Fitting a nanobody to a bacterial NifU domain protein

How does a binder grip a surface where charged and greasy side chains lie side by side? Burying a charge costs energy unless a polar partner replaces the lost water, while hydrocarbon favors being covered. Our target, a bacterial NIF system FeS cluster assembly NifU C-terminal domain-containing protein, poses this problem across a helix, neighboring strands and an N-terminal loop. All structures and binding effects here are computed, not measured.

Target sequence: MAPLNAPRKLNKTEKIVLKAIDDLRPYLHNDGGDMELVEITSDNRVIVKLLGACKTCSVSPVTMKAGLEENLKLLIPEIVSVEALQE

Starting nanobody: QVQLVESGGGMVQPGGSLRLSCAASGFTFESYSMSWVRRAPGKGPEWVSWIYTYGYYILYADSVKGRFTISRDNAKNTLYLQMNSLKPEDTALYYCARAEPYYIDEFWYWGQGTQVTVSS

Predicted starting complex, target first:
Amino acid sequence: MAPLNAPRKLNKTEKIVLKAIDDLRPYLHNDGGDMELVEITSDNRVIVKLLGACKTCSVSPVTMKAGLEENLKLLIPEIVSVEALQE
Amino acid sequence: QVQLVESGGGMVQPGGSLRLSCAASGFTFESYSMSWVRRAPGKGPEWVSWIYTYGYYILYADSVKGRFTISRDNAKNTLYLQMNSLKPEDTALYYCARAEPYYIDEFWYWGQGTQVTVSS
Repeated sequence: MAPLNAPRKLNKTEKIVLKAIDDLRPYLHNDGGDMELVEITSDNRVIVKLLGACKTCSVSPVTMKAGLEENLKLLIPEIVSVEALQE
Repeated sequence: QVQLVESGGGMVQPGGSLRLSCAASGFTFESYSMSWVRRAPGKGPEWVSWIYTYGYYILYADSVKGRFTISRDNAKNTLYLQMNSLKPEDTALYYCARAEPYYIDEFWYWGQGTQVTVSS
């Protein structure tokens, strides 16, 4: 079946952020965790939800969030921060 | 192999509601973003809605915002579209589509579609 090319709503920033998160998923999955984009705010803060058991593991959310933030700032200098959604 | 099977279409009057379902198999459903796409008679495909892997990030076409709600149940490998306040212009064949892991804005796998007809 040939692909259907429908109009996309994702902008360049969203695509870069989602790909950066997707690149981390194998490492997060190894620890029983995951991460998902919640919002990119108008002042360029990237809000993520941390999922699974890895919320408390040592390689976990803090290290991955900081790594994600550093990577995104290189790709999109306007990014202010990567922040975890409050529970 | 990847399979997507849409259901829940039918004929309704304007203002009515329908809930579409898409049963997914042959892949790790929770690892993929999903979309609903529709094709009205004589028209090209129109993207309707997109949902990220756990449902925390969701996008809608302006034409359906406030009326349609996309959701997913990763435990049941099922994608949903709740359609409220239906209009005649919503008449279309509705497809469930899967994005590729690294090409999240491309859809290579489509179901057979489920027909939604809104008319008096």

Numbering is sequential along each chain rather than by an antibody scheme, and residues are the binder's unless marked as the target's. Initially, the CDR2 loop lies along the strand around target Glu36, while CDR3 meets the helix and, with the framework, the N-terminal loop. Each mutant is built on the current lead, the best design so far.

Problem: Should we worry that Y52S with Y57L might harm binding?

Solution: Yes, binding is predicted to worsen. In the current lead, Tyr52 hydrogen-bonds to target Asp22 and Tyr57 to target Glu14. The mutant cannot be placed reliably, so its contacts are unknown.

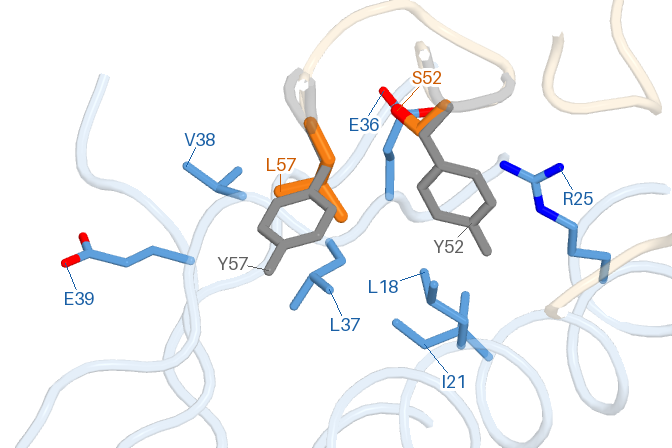
Y52S and Y57L overlaid on the earlier pose near target Leu18, Glu36 and Val38, with old side chains gray, new ones orange and target residues blue. These views use one predicted model apiece and draw its polar contacts as dashes; a bond that most other predictions lack is treated as absent in the text.

Problem: Does T53G with Y57L outperform the current lead?

Solution: No, it is predicted to underperform, with an uncertain pose. Glycine removes a side chain lying against target Arg25, but the shared Y57L could explain both setbacks.

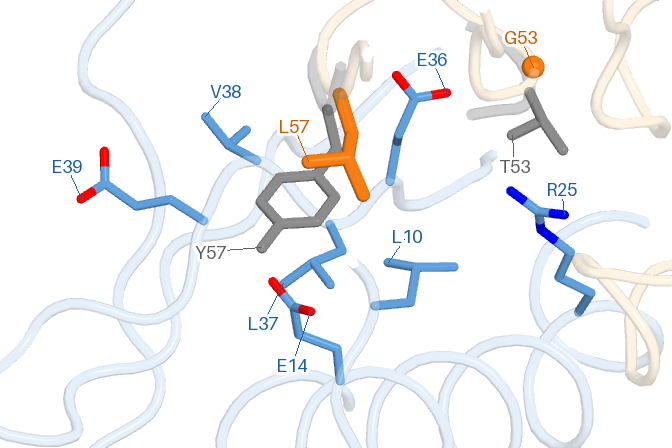
T53G and Y57L near target Glu14, Arg25 and Glu36.

Problem: Does I104M leave affinity intact?

Solution: Yes, predicted affinity holds. In CDR3, Ile104 rests against target Leu10 and Leu18, whereas methionine only grazes target Arg8. The contacts do not explain this tolerance, and the starting design stays.

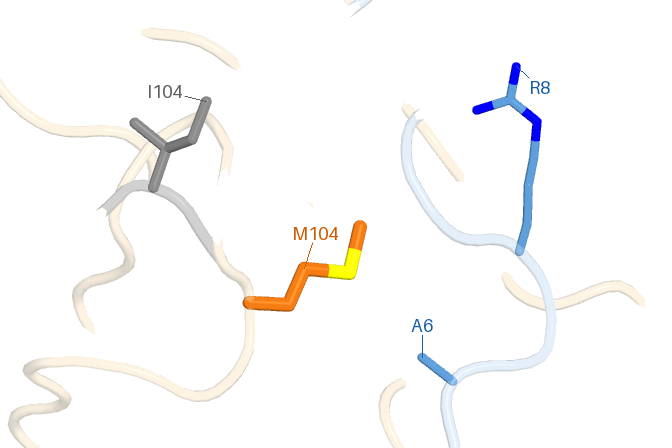
I104M near target Ala6 and Arg8, with the old binder overlaid on the new pose.

Problem: How does I104Y compare with the current lead?

Solution: It is predicted to bind better and is carried forward. Tyrosine still covers target Leu10 and Leu18, adding hydrogen bonds to the target's Asp22 and Leu18 backbone, while Tyr102 gains one to target Asp23. A ring with a polar tip plausibly suits this partly greasy, partly acidic patch.

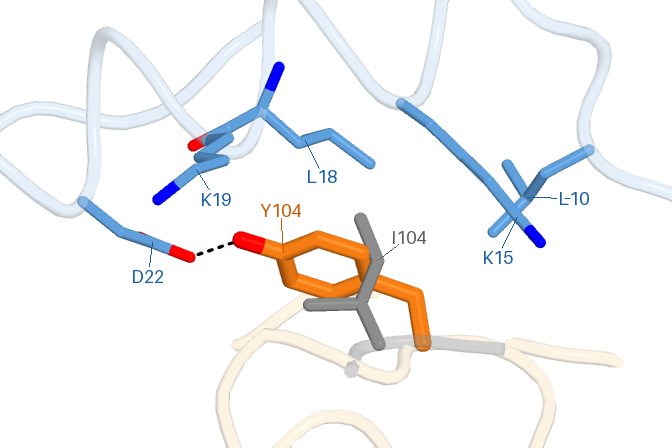
I104Y near target Leu10, Leu18 and Asp22.

Problem: Does Y52T with T53L improve binding?

Solution: Yes, predicted binding improves greatly, and both replacements are kept. Thr52 gives up tyrosine's helix contacts and hydrogen-bonds to target Glu36. Leu53 retains only a backbone bond to that glutamate, losing target Arg25. CDR2 may fit the strand better, though neither replacement can be credited alone.

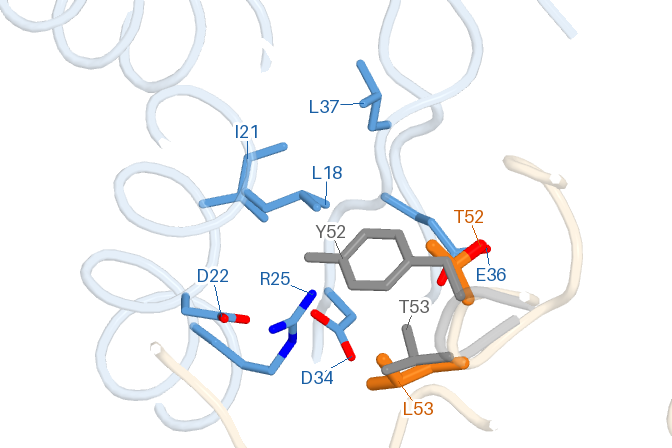
Y52T and T53L near target Asp22, Arg25 and Glu36.

Problem: Is there reason to fear P101Y with W108V?

Solution: Yes, weaker binding is expected. Tyr101 reaches target Asp22 and Arg25, where proline only skims the former, but Val108 loses tryptophan's contact with target Pro3. Losses along the N-terminal loop may outweigh the gain.

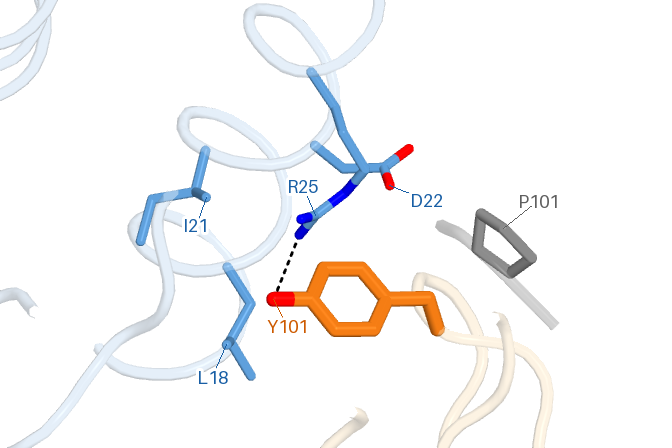
P101Y near target Asp22 and Arg25.

Problem: Is it fair to say G55H with Y102R beats the current lead?

Solution: No, it is predicted to bind worse. His55 preserves the backbone bond to target Glu36, but Arg102 abandons tyrosine's contacts with target Lys19, Asp22 and Asp23. Nearby acids do not guarantee arginine a salt bridge.

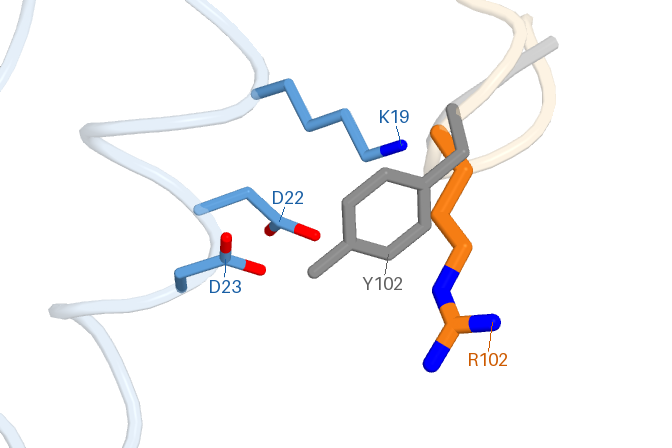
Y102R near target Lys19, Asp22 and Asp23.

Problem: Is affinity preserved under Y54K with Y56I?

Solution: No, computed affinity drops sharply. Position 54 loses its hydrogen bond to target Asp34, and position 56 its backbone bond to target Glu36. Together the replacements probably loosen the hold on the strand.

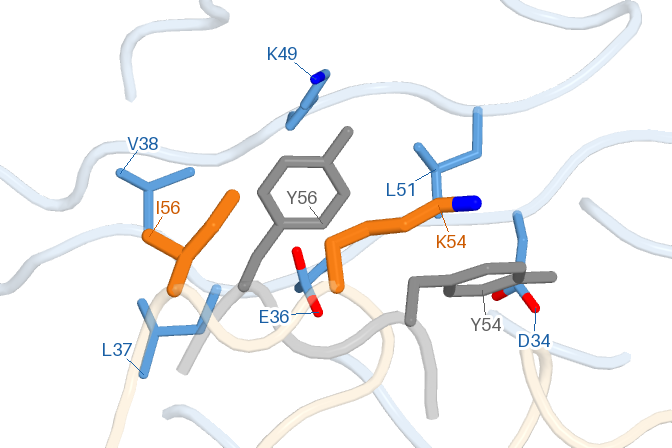
Y54K and Y56I near target Asp34, Glu36 and Lys49.

Problem: How does E106W fare against the current lead?

Solution: It is predicted to match it and is not kept. Glutamate only brushes target Leu4 and Asn5, while tryptophan leans on target Pro3 and Asn5. More contact need not bring a benefit.

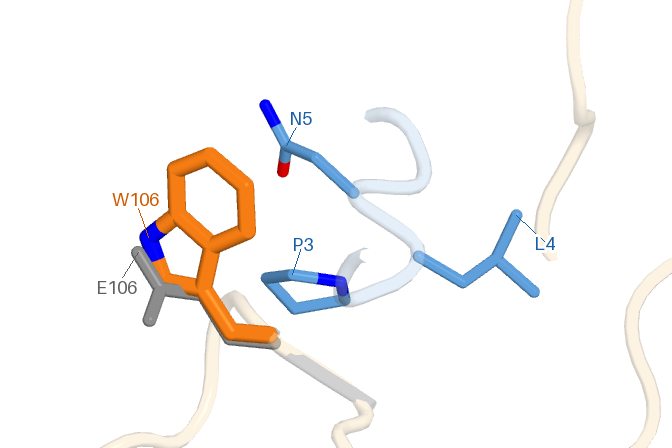
E106W near target Pro3, Leu4 and Asn5.

Problem: Does E106D bind any better?

Solution: No, predicted binding is on a par, so Glu106 stays. The shorter acid scarcely reaches target Pro3, suggesting that neither acid contributes much.

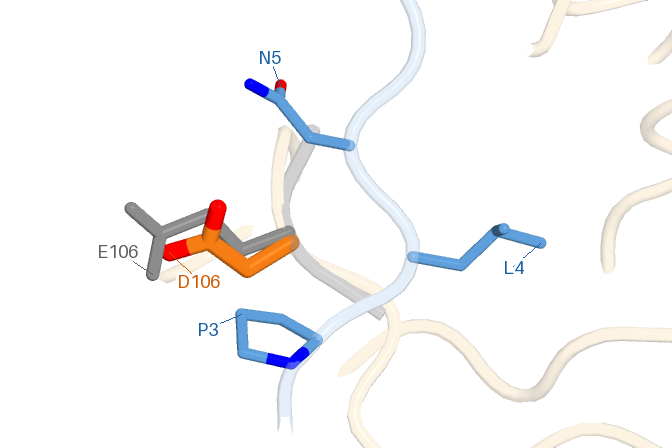
E106D near target Pro3, Leu4 and Asn5.

Problem: Should Y56S worry us?

Solution: Yes, binding is predicted to weaken. Serine adds a hydrogen bond to target Glu36 but loses the ring's packing against target Val38 and Lys49. Covering that hydrocarbon, which includes lysine's long stem, seems to matter more.

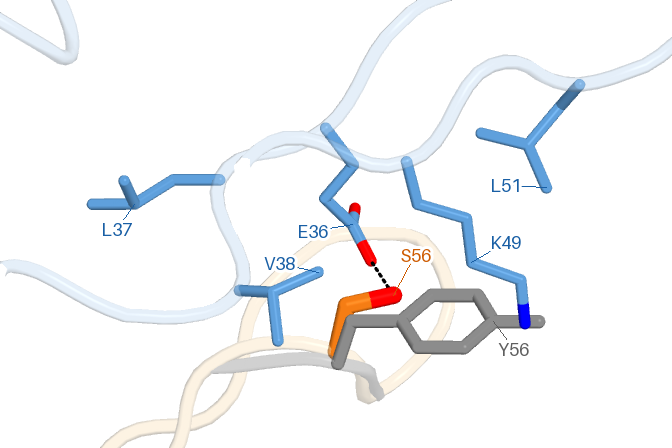
Y56S near target Glu36, Val38 and Lys49.

Problem: Can we say W50N with Y57R outperforms the current lead?

Solution: Yes, it is predicted to, and both are carried forward. Asn50 trades tryptophan's packing against target Leu10 and Leu18 for a hydrogen bond to target Arg8. Arg57 turns tyrosine's hydrogen bond with target Glu14 into a salt bridge and bonds to the backbone of target Val38. Either replacement could supply the gain.

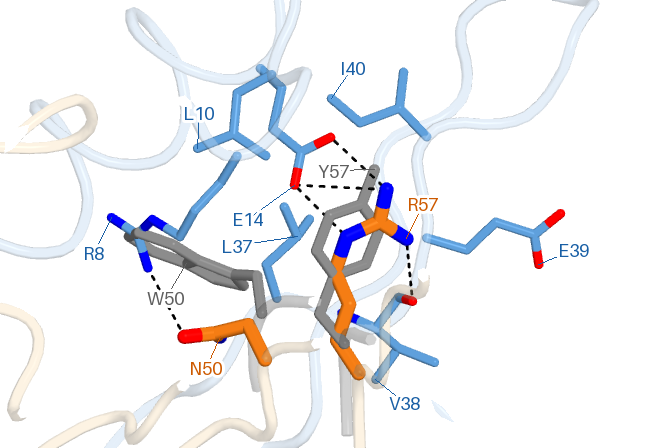
W50N and Y57R near target Arg8, Glu14 and Val38.

Problem: Does D105S leave affinity unchanged?

Solution: No, predicted affinity falls steeply. Asp105 forms a salt bridge with target Lys15 and touches target Pro7, while neutral serine merely skims target Ala6. The lost charge pair is the likeliest cause, though Asn50 also loses its bond to target Arg8.

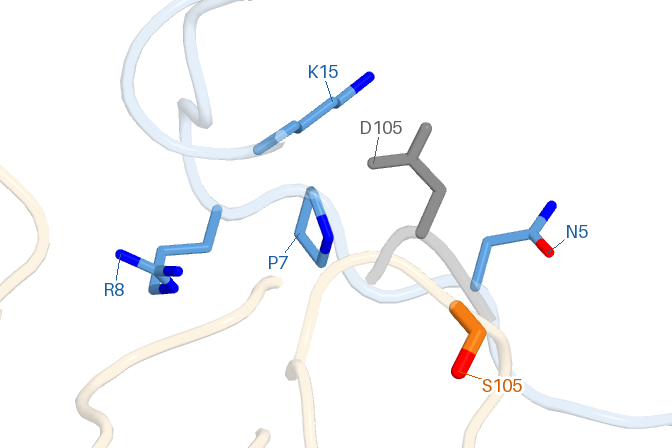
D105S near target Pro7 and Lys15.

Problem: What does R57K with Y104E do to binding?

Solution: Predicted binding is far worse, and no dependable pose emerges. Lysine keeps the charge that pairs with target Glu14 but offers fewer hydrogen bonds. Glutamate removes the ring covering target Leu18 and may repel target Asp22.

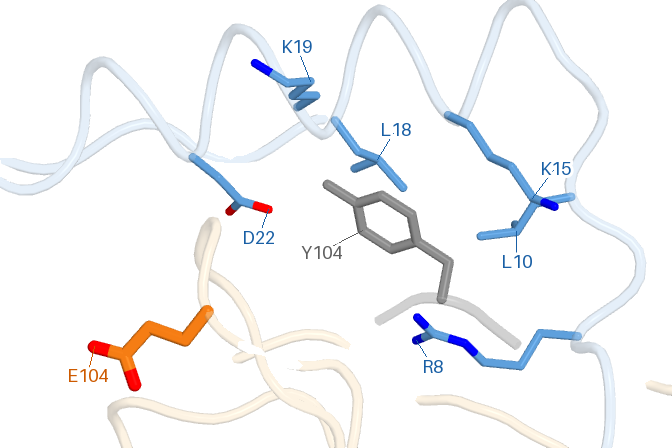
Y104E overlaid on the earlier pose near target Leu18 and Asp22.

Problem: Is binding improved by T52H with D105L?

Solution: No, modelled binding declines greatly, leaving the pose unresolved. Leucine cannot form aspartate's salt bridge to target Lys15, and histidine may fit less well than threonine beside target Glu36.

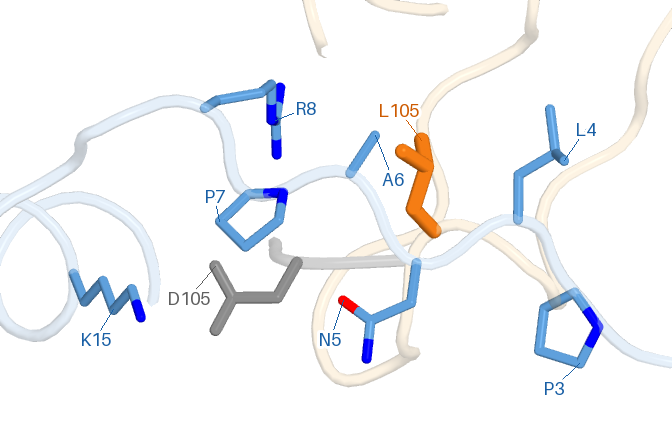
D105L overlaid on the earlier pose near target Pro7 and Lys15.

Problem: Might Y104S with W108A damage binding?

Solution: Yes, binding is expected to worsen. Ser104 keeps only a backbone bond to target Arg8, giving up the helix, and Ala108 loses target Pro3. Either missing ring could be responsible.

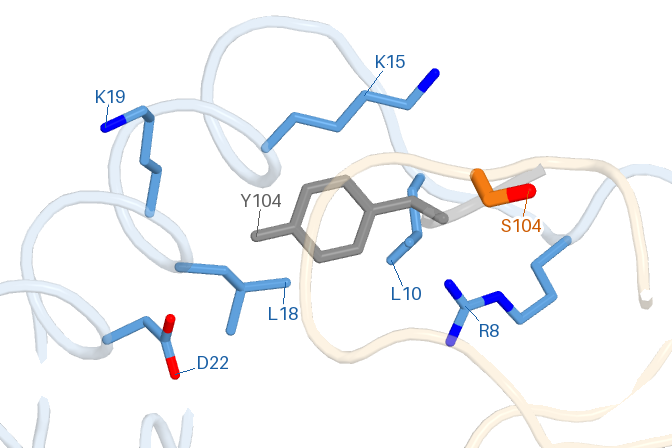
Y104S near target Arg8, Leu18 and Asp22.

Problem: Is it true that E106A surpasses the current lead?

Solution: No, predicted performance is level, and it is not kept. Alanine touches target Pro3, as glutamate now does, plus target Asn5. Tyr104 loses its hydrogen bond to target Asp22, suggesting that this bond alone is dispensable.

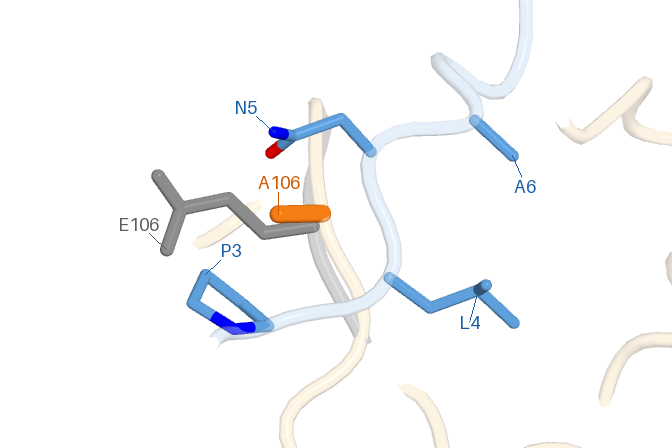
E106A near target Pro3 and Asn5.

Problem: Does affinity hold under N50Y with Y54I?

Solution: No, computed affinity plunges, and the mutant has no trustworthy placement. The replacements remove the side chains that hydrogen-bond to target Arg8 and Asp34 respectively, and either loss may matter.

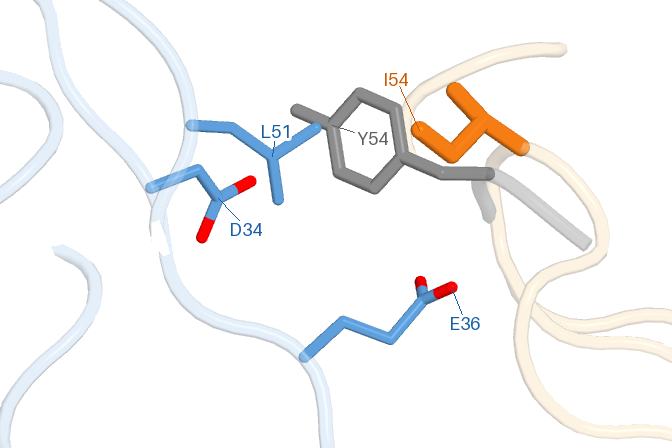
Y54I overlaid on the earlier pose near target Asp34, Glu36 and Leu51.

Problem: How does Y54I with F107Y measure up?

Solution: It is predicted to bind far worse, again without a reliable pose. Tyrosine adds a hydroxyl where Phe107 lies against target Ala6 and Arg8. The recurring Y54I is a natural suspect, but it is never tested alone.

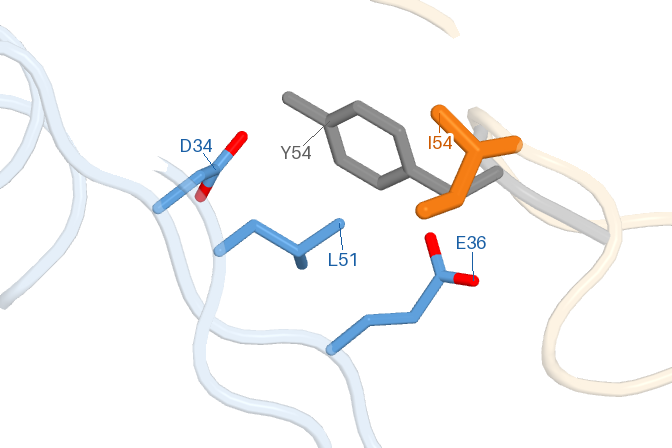
Y54I in this mutant, overlaid on the earlier pose near target Asp34 and Leu51.

The best design overall carries W50N, Y52T, T53L, Y57R and I104Y. It is predicted to bind far better than the start, with a confidently modelled interface.

Final sequence: QVQLVESGGGMVQPGGSLRLSCAASGFTFESYSMSWVRRAPGKGPEWVSNITLYGYRILYADSVKGRFTISRDNAKNTLYLQMNSLKPEDTALYYCARAEPYYYDEFWYWGQGTQVTVSS

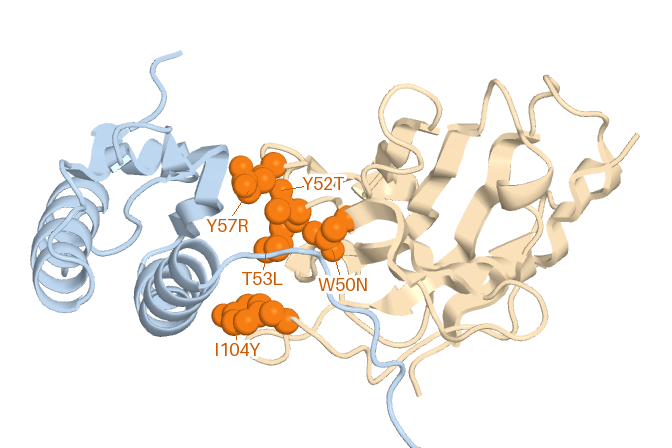
The final complex, with the target pale blue, the binder pale orange and side chains that differ from the start as orange spheres.

What, then, does this target want? Along its strands, the predictions favor backbone hydrogen bonds from binder positions 53 to 56 to target Glu36, with Tyr54 reaching target Asp34 and the Tyr56 ring covering target Val38 and Lys49. They also favor two pairs: small, polar Thr52 with Leu53, and Asn50 with positively charged Arg57, facing target Arg8 and Glu14 respectively.

At the helix, they favor an acid at 105 opposite target Lys15, tyrosine at 104 and probably tyrosine at 102. Phe107, Trp108 and the framework hold the target's N-terminal loop, while position 106 tolerates small, large and acidic side chains. The predictions argue against neutralizing Asp105 or giving up the final design's interface rings, even for an extra hydrogen bond.